# Tuning a minibinder against a VRR-NUC domain protein

The starting design is a 75-residue minibinder that lays its second strand alongside a strand of its target, a VRR-NUC domain-containing protein from Sphingomonadaceae. Nothing here comes from an assay: all structures and effects on binding are a model's predictions.

Target sequence: MSEIAIQTRFRARVKMLCPAVSVVAIPNAGKRTRGAAAQVKREGLSAGFPDVMCLWSHGNDPANVEPRIAFIEFKATKGRMSENQSEWFERLARNGFDVSVQRDANEAIAWLRALGAPFLMMEAA

Starting design: MRKWYTIYIQFKRPDGSFTDEPTLNLIASPDNALRVLANAKREGNKAKVFDSDGKEITEEEVEKHARELRAEYER

Computed backbone of the complex, before any changes:
């Protein structure tokens, strides 16, 4: 299964199973013209940043709600991390964010659940 | 937070073998690391944990770090 197919399935499953989590795509690739590439670089897109950001809130106390942010890089079964991706992973982890390489949509869901994302009472298969 | 945990997880296949390519996780807090490790155990997966200096550590060492952080926060 391709990286985009895995990501698409993951996004659909989160929308169904845990709608309180926002799944935001970070389009680091796709511009191939020199003009378009220069423009996105001026706008601050960085090579190797993770594909997806997941956002939610933790806590039931209105005075003590804690924001949560986690990042996922999707890879096909044998896909490897680039040097830029590894550097971004370390930068994000050093700053207190959780990051993961995921090769399966269901395992990515299980990972979010382990991090405490507020899944609905329905069990994910 | 400046420290993180590196966790490699090999997933158990239906035939009882394990995947060759581990899933890489960098987890910023010991509590979240413990949750990730607990999930791997529950599913029968293999996990290895390293500190941010690259030293392989145990789940008990992660638990100790979690207790130390809570005690420091309470001072």

The backbones of binder Leu24 and Leu26 pair with target Val101 and Val99. Binder Trp4 and Leu26 rest on the target helix around Ala93, while binder Asn25 and Ile27 meet target Trp111. Each candidate below is made from, and compared with, the best design so far, called the parent sequence.

## F11Y and E43V

What do F11Y and E43V do to the interaction with the target?

Result: Nothing notable; the predicted interaction holds. Binder Tyr11 leans on target Glu107 as phenylalanine does. Val43 removes a binder negative charge near that glutamate but finds no lasting contact. The parent sequence stays.

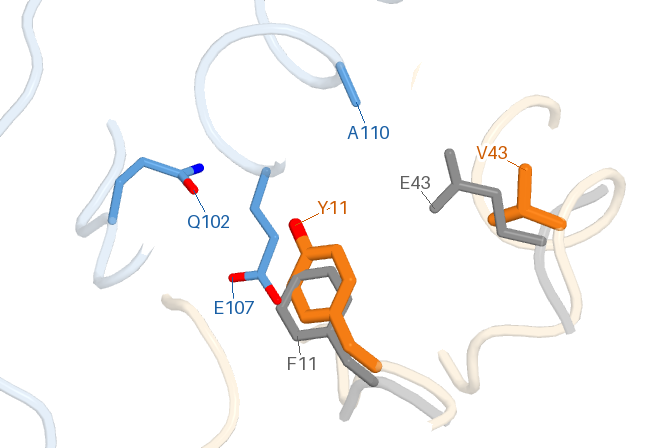
F11Y and E43V near target Glu107 and Ala110, with old side chains gray, new ones orange and target residues blue. The close-ups each come from a single predicted structure, whose polar contacts are dashed; the discussion ignores those that don't recur across predictions.

## A28G and N39H

Do A28G and N39H weaken or strengthen binding?

Result: They strengthen predicted binding, and both are carried forward. In a binder loop, Gly28 keeps the backbone hydrogen bond to target Asp98 and adds one to the backbone of Phe97. On the binder's first helix, His39 settles against target Ala110 and Ala114, which asparagine only grazes. Either the longer strand pairing or the fuller packing could be responsible.

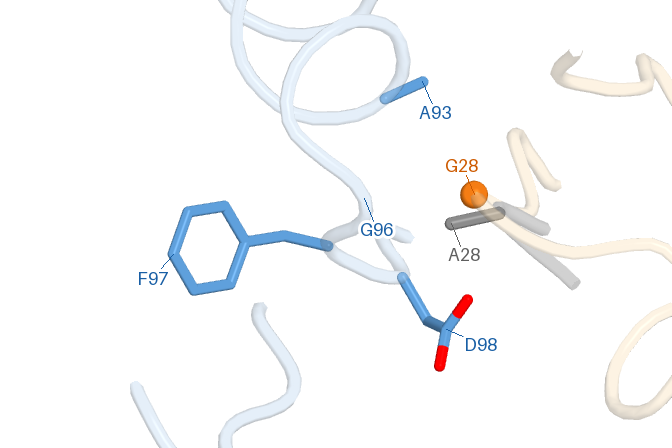
A28G beside target Gly96, Phe97 and Asp98.

## W4M, L26F and G28H

True or false: W4M, L26F and G28H together change binding very little.

Result: False; predicted binding deteriorates sharply, and the candidate has no reliable placement. The mutations alter both binder side chains resting on target Ala93 and add bulk beside target Phe97. Lost packing or crowding is plausible, but no single mutation can be blamed.

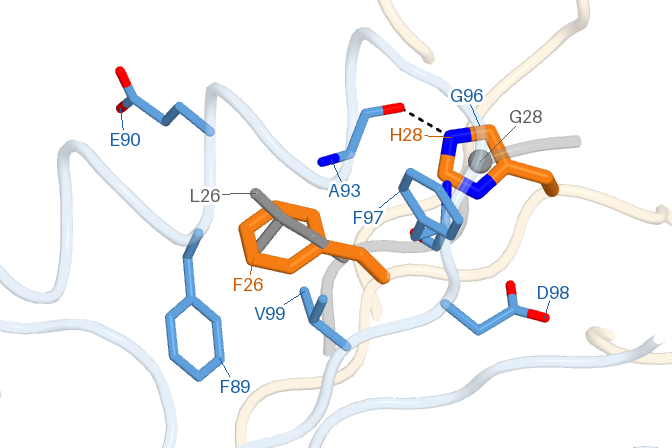
L26F and G28H with target Phe89, Ala93, Phe97 and Asp98.

## L26Q

Does the L26Q candidate show enhanced affinity over the parent sequence?

Result: No, predicted affinity is diminished. Binder Gln26 keeps the backbone pairing with target Val99 and still touches Phe89, but loses leucine's contacts with target Glu90 and Ala93. A polar amide probably suits this largely nonpolar patch less well.

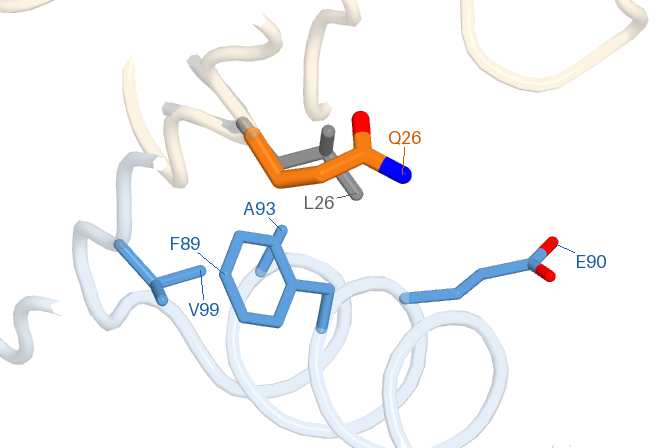
L26Q among target Phe89, Glu90, Ala93 and Val99.

## E21Y, L26I and S29V

What would you expect from E21Y, L26I and S29V?

Result: Expect much weaker binding. Binder Tyr21 reaches target Lys78, and binder Val29 meets target Gly96 and Asp98. However, binder Ile26 loses target Glu90 and Ala93, perhaps because isoleucine branches closer to the backbone than leucine. New contacts alone do not guarantee a better prediction.

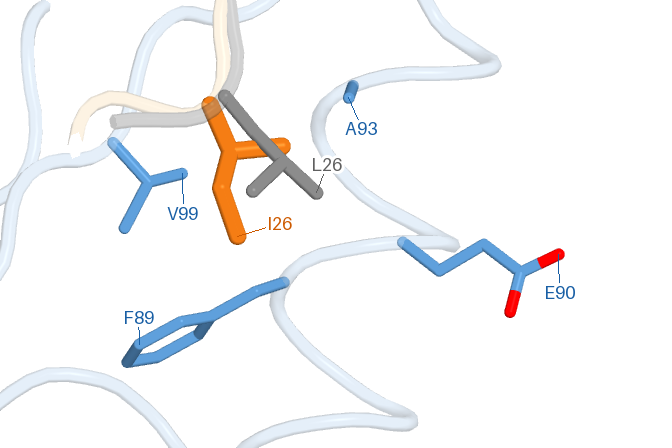
L26I facing target Phe89, Glu90 and Ala93.

## R2K, L26P and V36F

With R2K, L26P and V36F, does the binder become less sticky toward the target?

Result: Yes, far less sticky in the prediction, with no dependable bound arrangement. Proline lacks the backbone amide hydrogen used in strand pairing, so binder Pro26 may disrupt the link to target Val99. The other mutations could also contribute.

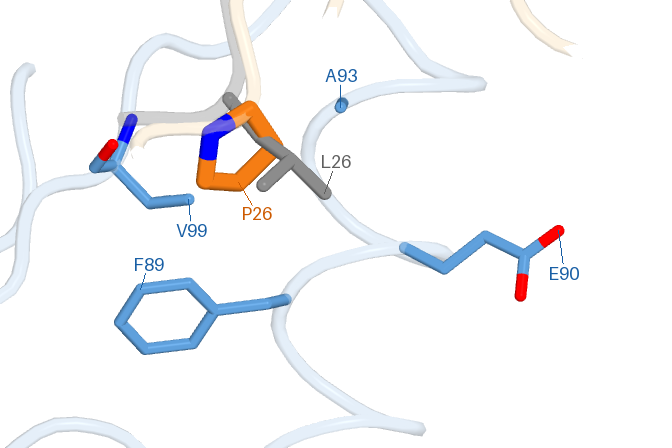
L26P overlaid on the parent's pose, near target Phe89 and Val99.

## N25K

What does N25K do to the interaction?

Result: It greatly loosens the predicted interaction, leaving the binder's position uncertain. In the parent sequence, Asn25 hydrogen-bonds to target Ser100 and Trp111. Lysine is longer and charged, and its side chain cannot accept a hydrogen bond, so it probably cannot replace the amide.

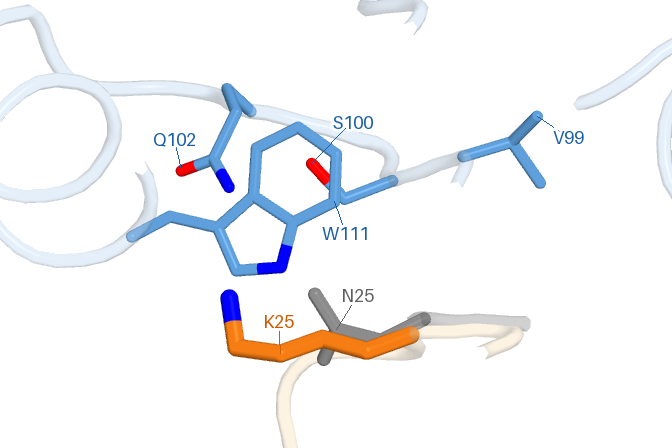
N25K beside target Ser100 and Trp111.

## L24A, N32S and R35Y

Do L24A, N32S and R35Y weaken or strengthen binding?

Result: They weaken predicted binding severely, and no convincing complex emerges. In the parent sequence, Leu24 lies against target Val101, and binder Asn32 hydrogen-bonds to target Asp98 and touches Leu115. Shortening both may remove that support, although the effect of binder Tyr35 cannot be separated out.

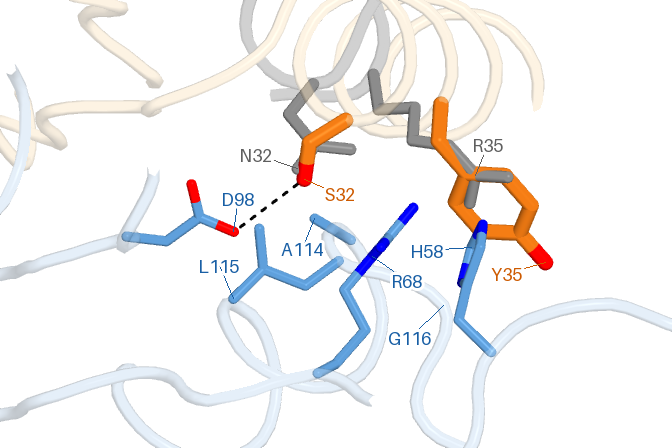
N32S and R35Y near target Asp98, Ala114 and Leu115.

## F11V, R35Q and V36F

True or false: F11V, R35Q and V36F leave binding much as it is.

Result: False; modelled binding deteriorates. Binder Gln35 gains hydrogen bonds to the target backbone at Ala114 and Leu115, and binder Phe36 presses on target Trp111 and Ala114. Yet binder Val11 scarcely reaches target Glu107, and binder Asn32 loses target Leu115. These losses may outweigh the gains.

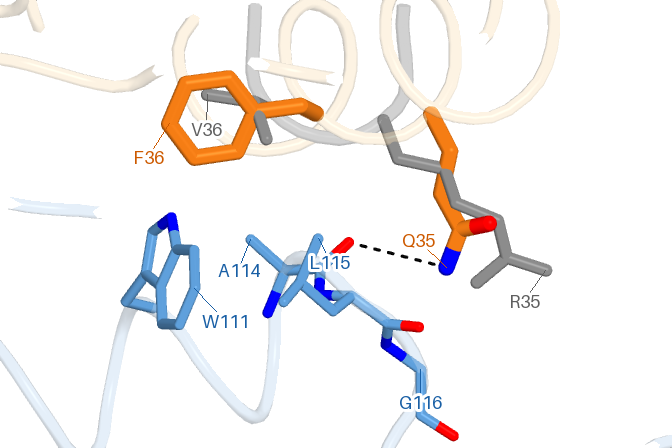
R35Q and V36F with target Trp111, Ala114 and Leu115.

## E43H

Does the E43H candidate show enhanced affinity over the parent sequence?

Result: Yes, predicted affinity is enhanced, and E43H is kept. Glu43, on the binder's first helix, has no stable partner, whereas histidine lies against target Glu123 and hydrogen-bonds to it. A ring that can donate a hydrogen bond likely suits this acidic neighbor.

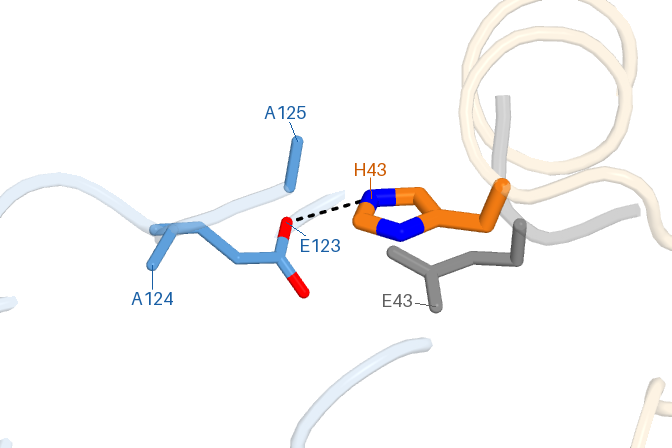
E43H near target Glu123, Ala124 and Ala125.

## F11K, L24E and L26M

What would you expect if F11K, L24E and L26M were applied?

Result: Expect far weaker binding. Binder Lys11 forms a salt bridge with target Glu107, and binder Met26 still covers target Phe89 and Ala93. But binder Glu24 keeps only its backbone pairing with target Val101, and binder His43 loses target Glu123. The salt bridge apparently cannot compensate.

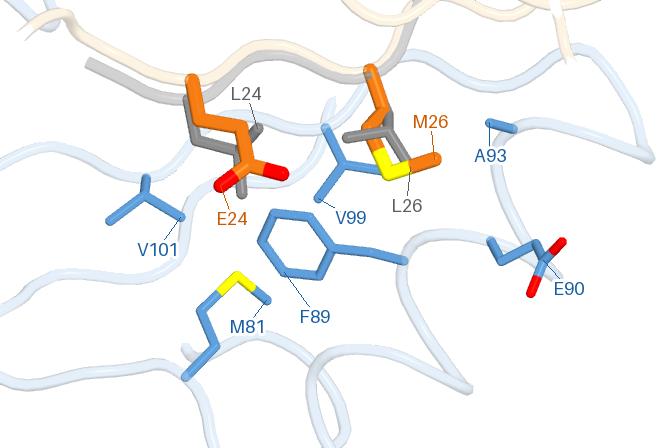
L26M and L24E with target Met81, Phe89, Ala93 and Val101.

## T23A and L26D

Do T23A and L26D make the binder less sticky?

Result: Yes, it is predicted to be much less sticky and cannot be placed with confidence. Binder Thr23 only brushes the target, so the likelier cause is binder Asp26, which would put a negative charge on the nonpolar patch beside target Glu90.

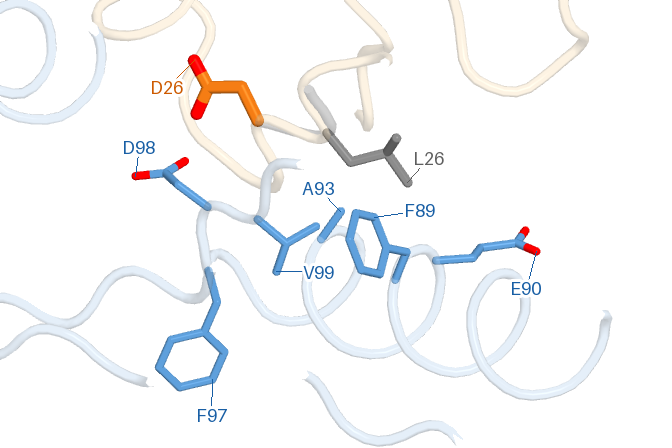
L26D overlaid on the parent's pose, near target Phe89, Glu90 and Ala93.

## F11W and H43Y

What do F11W and H43Y do to the interaction?

Result: They loosen the computed interaction. The larger binder Trp11 reaches target Ala110 as well as Glu107, but binder Tyr43 gives up histidine's hold on target Glu123. An aromatic ring alone seems insufficient to keep that contact.

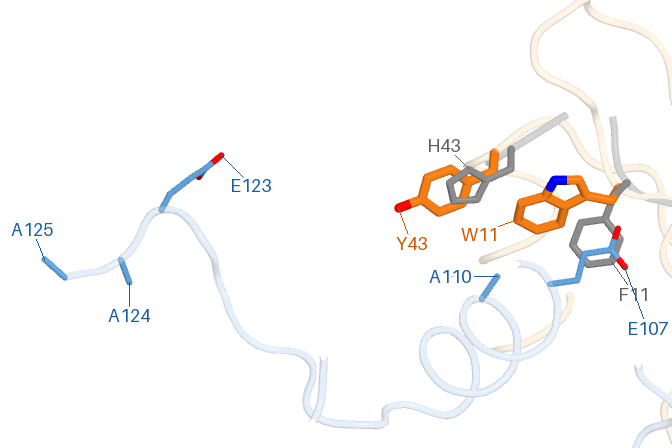
F11W and H43Y with target Glu107, Ala110 and Glu123.

## W4M and T23F

Do W4M and T23F weaken or strengthen binding?

Result: They greatly weaken predicted binding, and the bound geometry is unresolved. Binder Met4 lacks the broad ring that covers target Glu90, Ala93 and Arg94, while binder Phe23 may crowd the paired strands. Both candidates containing W4M fare badly, but neither isolates it.

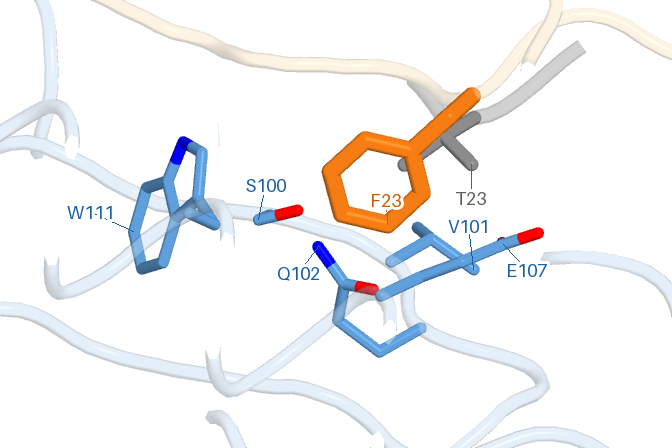
T23F overlaid on the parent's pose, near target Ser100, Gln102 and Glu107.

## N25Q and Y73R

True or false: N25Q and Y73R change binding very little.

Result: False; predicted binding improves, and both join the parent sequence. Binder Gln25 keeps the hydrogen bond to target Trp111, loses the one to Ser100, and fits against both residues. Unlike lysine, it adds length while preserving the amide. Arg73, on the binder's second helix, has no lasting target contact, making Gln25 the likelier, though unproven, cause.

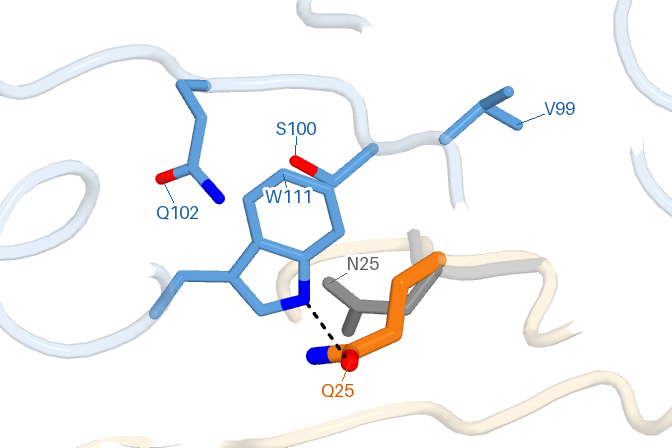
N25Q beside target Ser100 and Trp111.

## E21Q and H43K

Does the candidate with E21Q and H43K show enhanced affinity?

Result: No, computed affinity is diminished. Binder Glu21 now forms a salt bridge with target Arg103, which neutral glutamine cannot retain. Binder Lys43 fails to engage target Glu123 despite its opposite charge, and binder His39 loses its hydrogen bond to that glutamate too.

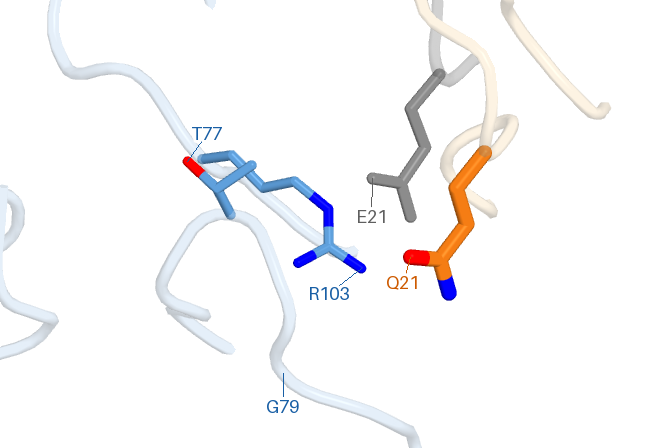
E21Q near target Thr77, Gly79 and Arg103.

## I9V, T23V and L69E

What would you expect from I9V, T23V and L69E?

Result: Expect stronger binding, probably; all three are carried forward. Binder Val23 trades threonine's hydrogen bond to target Glu107 for packing against it, and binder Phe11 gains contact with target Ala110. A snugger nonpolar fit may help. Binder positions 9 and 69 make no consistent target contact, so the contacts do not explain any role they play.

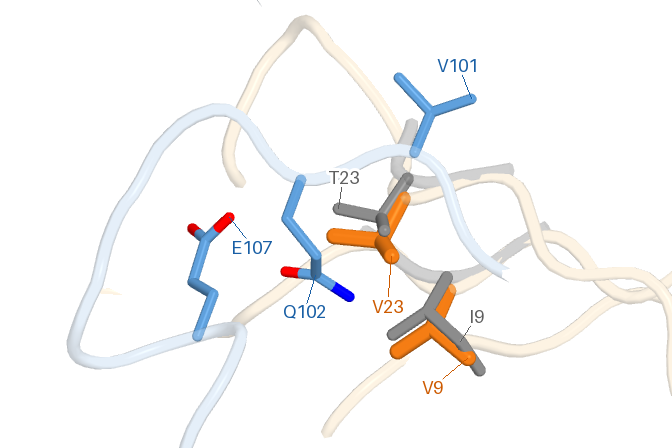
T23V and I9V with target Val101, Gln102 and Glu107.

## R35L

With R35L, does the binder become less sticky?

Result: No, it is predicted to be about equally sticky, and the parent sequence stays. Both arginine and leucine at binder position 35 merely skim target Ala114 and Leu115, suggesting that little depends on either.

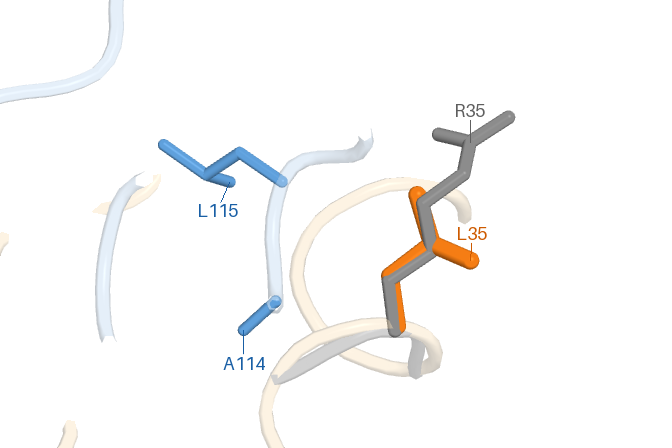
R35L beside target Ala114 and Leu115.

## What this target wants from a binder

The best design carries I9V, T23V, N25Q, A28G, N39H, E43H, L69E and Y73R. Its predicted binding is far better than the starting design's, and its interface is modelled with confidence.

Final design: MRKWYTIYVQFKRPDGSFTDEPVLQLIGSPDNALRVLAHAKRHGNKAKVFDSDGKEITEEEVEKHAREERAERER

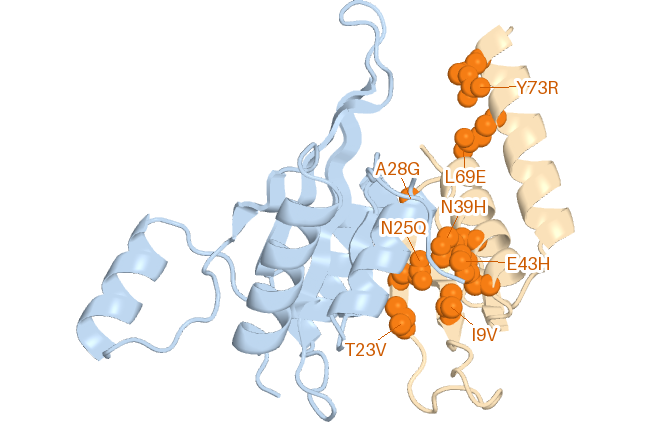
The final complex, with the target pale blue, the binder pale orange and side chains that differ from the start as orange spheres.

The predictions favor a binder whose Leu24, Leu26 and Gly28 pair with the backbones of target Val101, Val99 and Phe97. Leucine is preferred at binder position 26, against target Phe89 and Ala93: every candidate replacing it fares worse, although only glutamine is tried alone. Binder position 25 favors a neutral amide directed at target Trp111.

Around this strand, the favored design puts a broad aromatic ring at position 4 and nonpolar side chains at 11, 23 and 27. Polar partners complete the interface: binder Glu21 with target Arg103, binder Asn32 with target Asp98, and binder His39 and His43 with target Glu123. Of these surrounding choices, only His43 is supported by a single mutation.

The predictions argue against lysine at binder position 25 and glutamine at 26. More tentatively, since the evidence comes from combined mutations, they disfavor proline or charge at 26, shrinking or charging Leu24, and giving up the ring of Trp4.